Scientist: The target is protein GrpE from Bacteroidota: MKDQDKEMELNEETIEIPVENENNPNDAEGQEDLAGAEFAVEEQLARLQRDYAELQDKYIRHIAEFDNFKRRTLKERLDLMNMAARDTIQALLPALDDFDRVKAAGELPNSPEPFGEGIKLVYHKLYHILAAQGLEPMESNGQPFDTEIHEAITEIPAPTEDLKGKIIDTLEKGYKLKDKMIRYAKVVVGK

The starting minibinder is: SSSMSKKDRKEIAKNNIRLLKQIIRALGKAFEEFDDDDDEAKKFIKKFLKVLFRQLKKKLEALE

Colleague: All structures and affinity changes here are computed by a model, and none is measured.

Scientist: What happens with the binder replacements S1H and N15P?

Colleague: Together they are expected to reduce affinity. Neither original residue touches the target consistently, yet the model cannot place this candidate reliably. Proline at 15 may disrupt the binder's first helix, though its effect cannot be separated from that of S1H. The starting design stays.

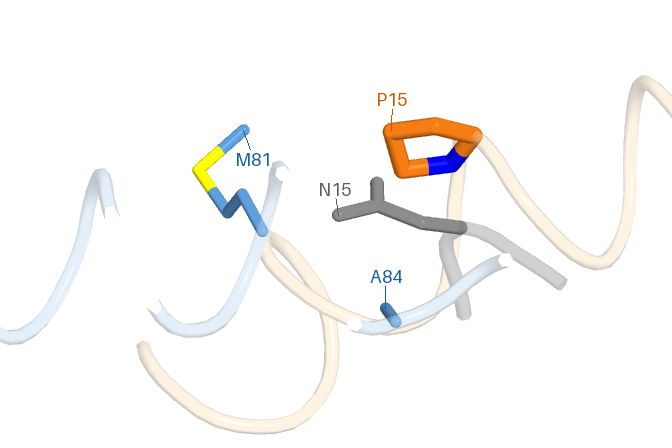
N15P near target M81 and A84, with the old side chain gray, the new one orange and target residues blue, as in all the close-ups. The close-ups each come from a single predicted structure, whose polar contacts are dashed; only those that persist from model to model count as bonds in the text.

Scientist: What about D39R, in the loop between the binder's helices?

Colleague: This is expected to enhance affinity, and it becomes the best design so far. Neither aspartate nor arginine makes a lasting target contact here, so the contacts don't explain the gain. Reversing a charge in this very acidic loop might ease repulsion.

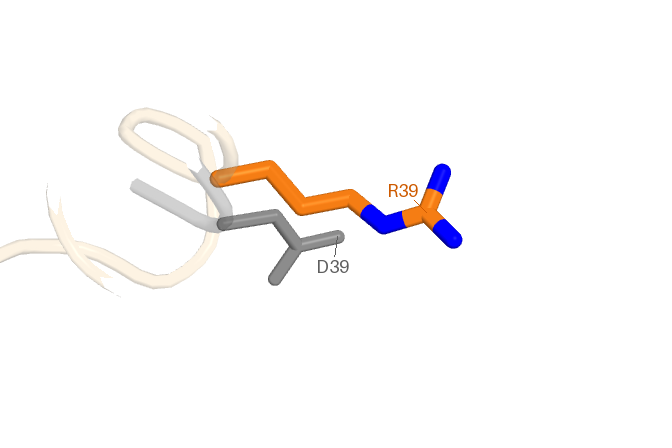
D39R, with no target residue near enough to draw.

Scientist: And K59R, in the second helix?

Colleague: Predicted affinity hardly moves, so lysine stays. Both long, positive side chains hydrogen-bond to target T88, which suggests they do the same job. Elsewhere, binder F44 loses touch with target V102.

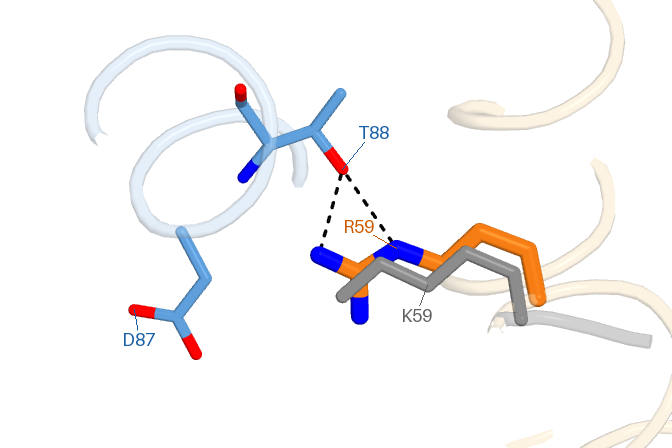
K59R beside target D87 and T88.

Scientist: How does Q55M fare, along the same helix?

Colleague: It is expected to leave affinity about the same and is not kept. Glutamine rests against target A91, while the more hydrophobic methionine also reaches T88 and L92. Binder E40 gains contact with target E113, but F44 loses V102. Touching more of the target brings no net benefit here.

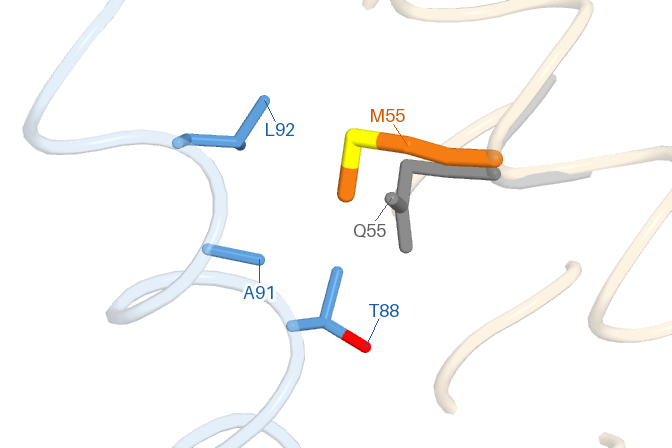
Q55M with target T88, A91 and L92.

Scientist: What does A26L do in the first helix?

Colleague: The model expects it to enhance affinity, making this the best design so far. Alanine only grazes target K125 and I129, whereas leucine settles against K125 and L126. It probably fills spare room between the lysine's hydrocarbon stem and the target leucine. Binder E40 and I45 also gain contacts, with target E113 and I119 respectively.

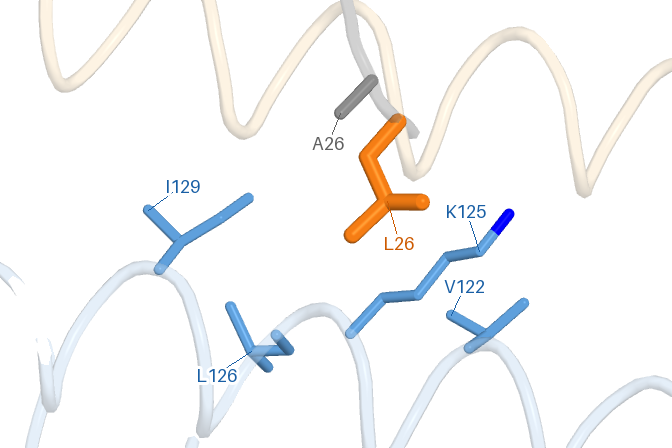
A26L among target V122, K125, L126 and I129.

Scientist: Suppose N16F is combined with K59R?

Colleague: That pair is expected to reduce affinity sharply and is dropped. Beforehand, binder N16 hydrogen-bonds to the backbone of target A84, and K59 just brushes T88. Afterwards, the binder has no dependable placement. Since K59R alone was neutral earlier, suspicion falls on the phenylalanine, which cannot make that bond and may be too bulky so near the target's backbone.

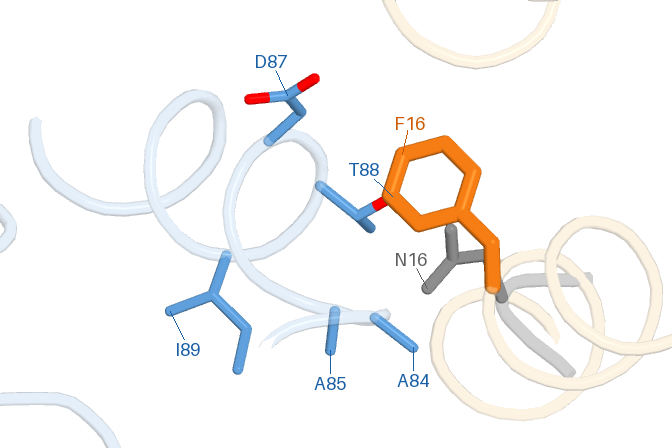
N16F laid onto the earlier design's pose, with target A84, A85, D87, T88 and I89.

Scientist: What about S5T, in the binder's opening loop?

Colleague: No real change in affinity is expected, and serine stays. Neither small, polar residue engages the target consistently, so the added methyl group apparently has little to act on.

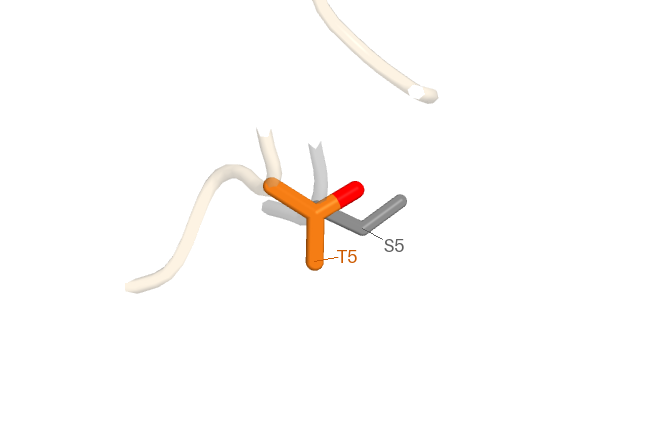
S5T, with no target residue within drawing range.

Scientist: How do M4L and A41Q do together?

Colleague: They are expected to enhance affinity, and both join the best design so far. In the opening loop, leucine lies against target L80 just as methionine did. In the second helix, alanine touched only target I119, but glutamine also reaches V102 and E113. It hydrogen-bonds to the backbone of E113 and P114, and its own backbone bonds to E113. An amide suits such a loop, where backbone groups can be free to take partners.

An unfavorable approach between binder E40 and target E113, both negative, also disappears, as do the contacts of binder I12 with M81 and F34 with G118. A41Q looks the likelier cause, though this candidate alone cannot show it.

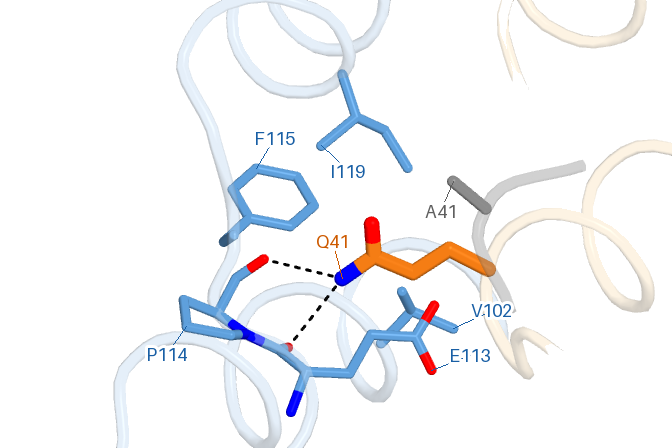
A41Q with target V102, E113, P114, F115 and I119.

Scientist: And L20K, in the first helix?

Colleague: Expect it to reduce affinity greatly, so leucine stays. Binder L20 sits against target T88, and with lysine the model finds no convincing arrangement of the complex. Putting a charge on the helix's hydrophobic face probably costs too much, either at the interface or within the binder's fold.

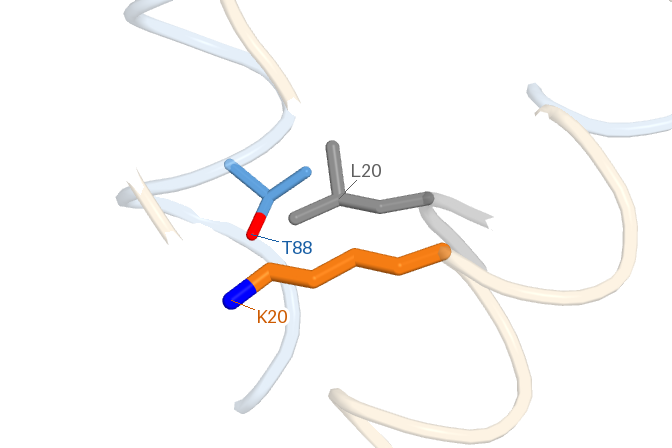
L20K next to target T88.

Scientist: What comes of D8E, earlier in that helix?

Colleague: Affinity is predicted to hold steady, and the replacement is not adopted. Both acids form a salt bridge with target R77, whose flexible side chain can presumably accommodate either length.

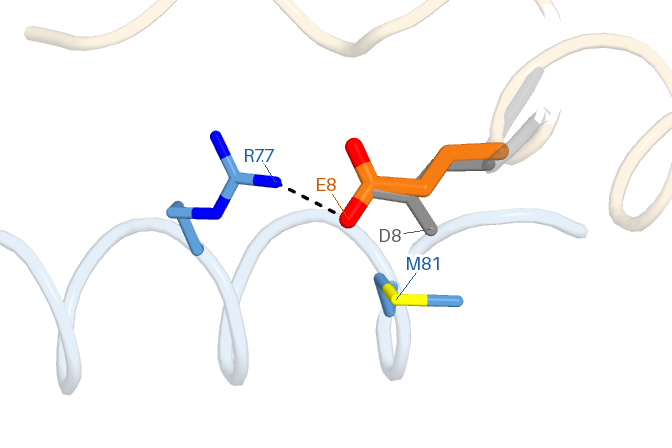
D8E with target R77 and M81.

Scientist: How about L26Y?

Colleague: Tyrosine is expected to reduce affinity by a large margin, so leucine is retained. In the best design so far, L26 contacts target V122, K125 and L126. Tyrosine keeps V122 and K125 but misses L126, and binder A30 loses V122. Binder I23, F34 and I45 gain contacts with target I129, G118 and I119 respectively, without making up the loss. The site seems to have room for more than alanine, yet to fit a rigid ring with a polar tip poorly.

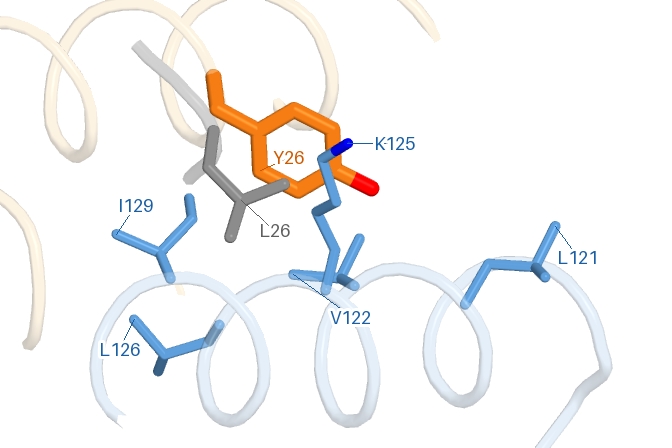
L26Y among target L121, V122, K125, L126 and I129.

Scientist: What does Q22E do, a helical turn away?

Colleague: It makes little difference to expected affinity, and glutamine stays. Both residues lean on target I129, probably through the hydrocarbon portion they share, so the charge at the tip seems unimportant.

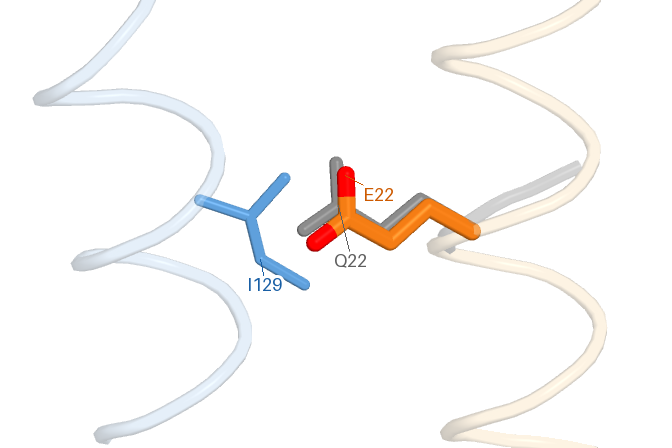
Q22E beside target I129.

Scientist: And L4M, which restores the original residue?

Colleague: Predicted affinity is essentially unchanged, so L4 remains. Either hydrophobic side chain covers target L80. Because this candidate retains Q41 without L4, it points to A41Q as the source of that pair's gain.

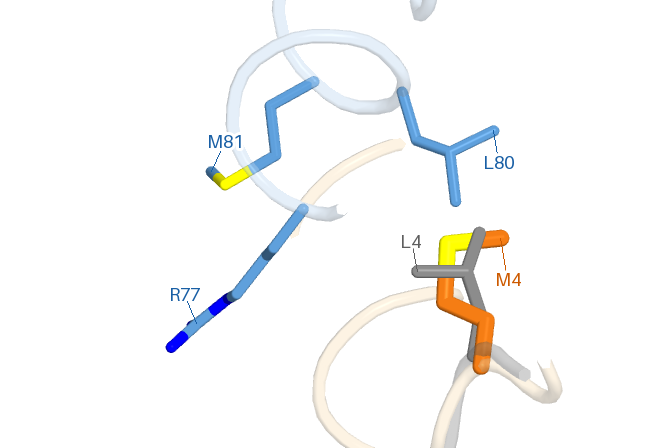
L4M with target R77, L80 and M81.

Scientist: What about Q55E with K59E, both in the second helix?

Colleague: The pair is expected to leave affinity much as it is and is not carried forward. Glutamate at 55 still touches target A91, and at 59 it hydrogen-bonds to T88 as lysine did. Binder N16 loses its bond to the A84 backbone, with no evident net cost.

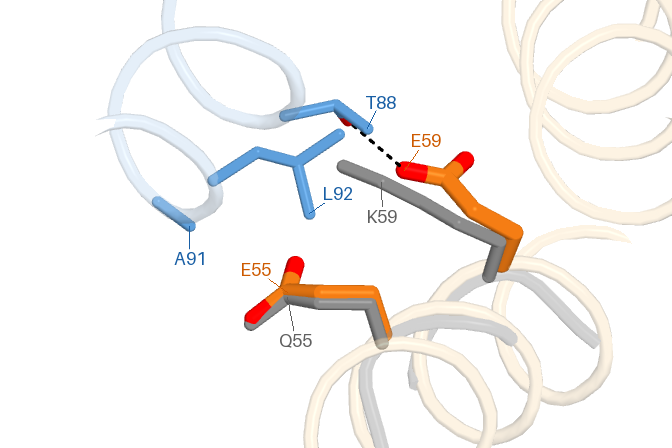
Q55E and K59E with target T88, A91 and L92.

Scientist: And K59E by itself?

Colleague: Again no appreciable affinity change is expected, and lysine stays. The bond to target T88 persists, plausibly because a threonine hydroxyl can both donate and accept hydrogen bonds. Binder F34 gains target G118, while A30 loses V122 and N16 again loses its bond to A84. That bond seems dispensable, which favors bulk as the explanation for the N16F candidate's predicted loss.

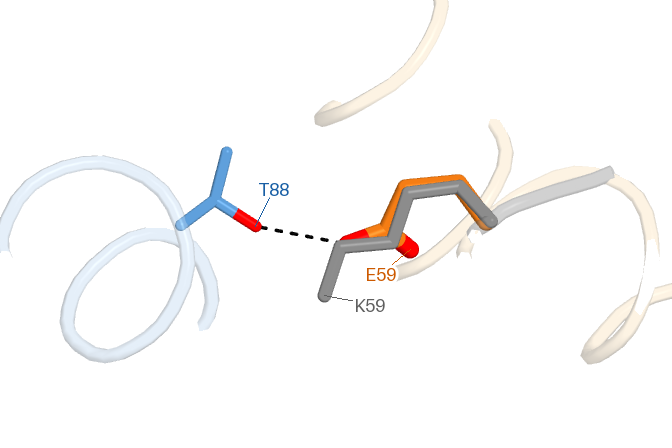
K59E beside target T88.

Scientist: Which design is best overall?

Colleague: The one carrying M4L, A26L, D39R and A41Q, which is expected to enhance affinity greatly over the start. Its interface is predicted with confidence, and in it binder R39 forms a salt bridge with target E113, a contact absent when the arginine was introduced.

Its sequence is: SSSLSKKDRKEIAKNNIRLLKQIIRLLGKAFEEFDDDDREQKKFIKKFLKVLFRQLKKKLEALE

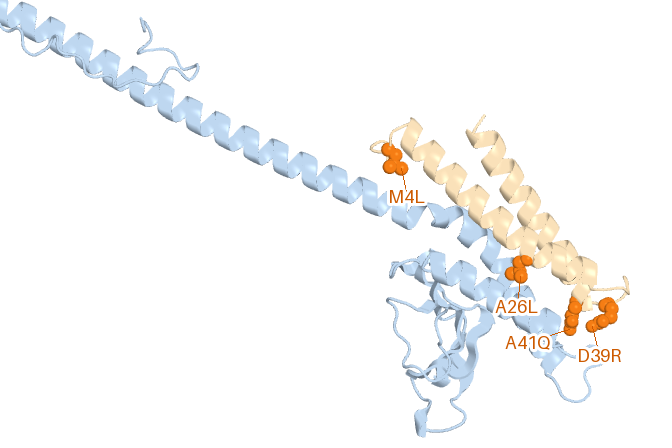
The final complex, with the target pale blue, the binder pale orange and side chains that differ from the start as orange spheres.

Scientist: So what does this target want from a binder?

Colleague: The predictions favor hydrophobic side chains along its helices, with polar partners for its loop. Binder position 26 does best with leucine against target V122, K125 and L126, and position 20 prefers leucine to lysine against T88. Binder I23, F44, F48 and L52 extend that surface across target L92, A95, L96, F99, V102 and L126, though they were never varied.

At the target's E113 and P114 loop, the model favors glutamine at binder position 41 for backbone hydrogen bonds, with arginine nearby at 39. An acid at 8 pairs with target R77, and binder K47, also unvaried, pairs with D98. Positions 4, 5, 22, 55 and 59 tolerate the alternatives tried.

The predictions argue against tyrosine at 26 and lysine at 20. Less certainly, since each came with another replacement, they also disfavor a bulky ring at 16 and proline at 15 within the first helix.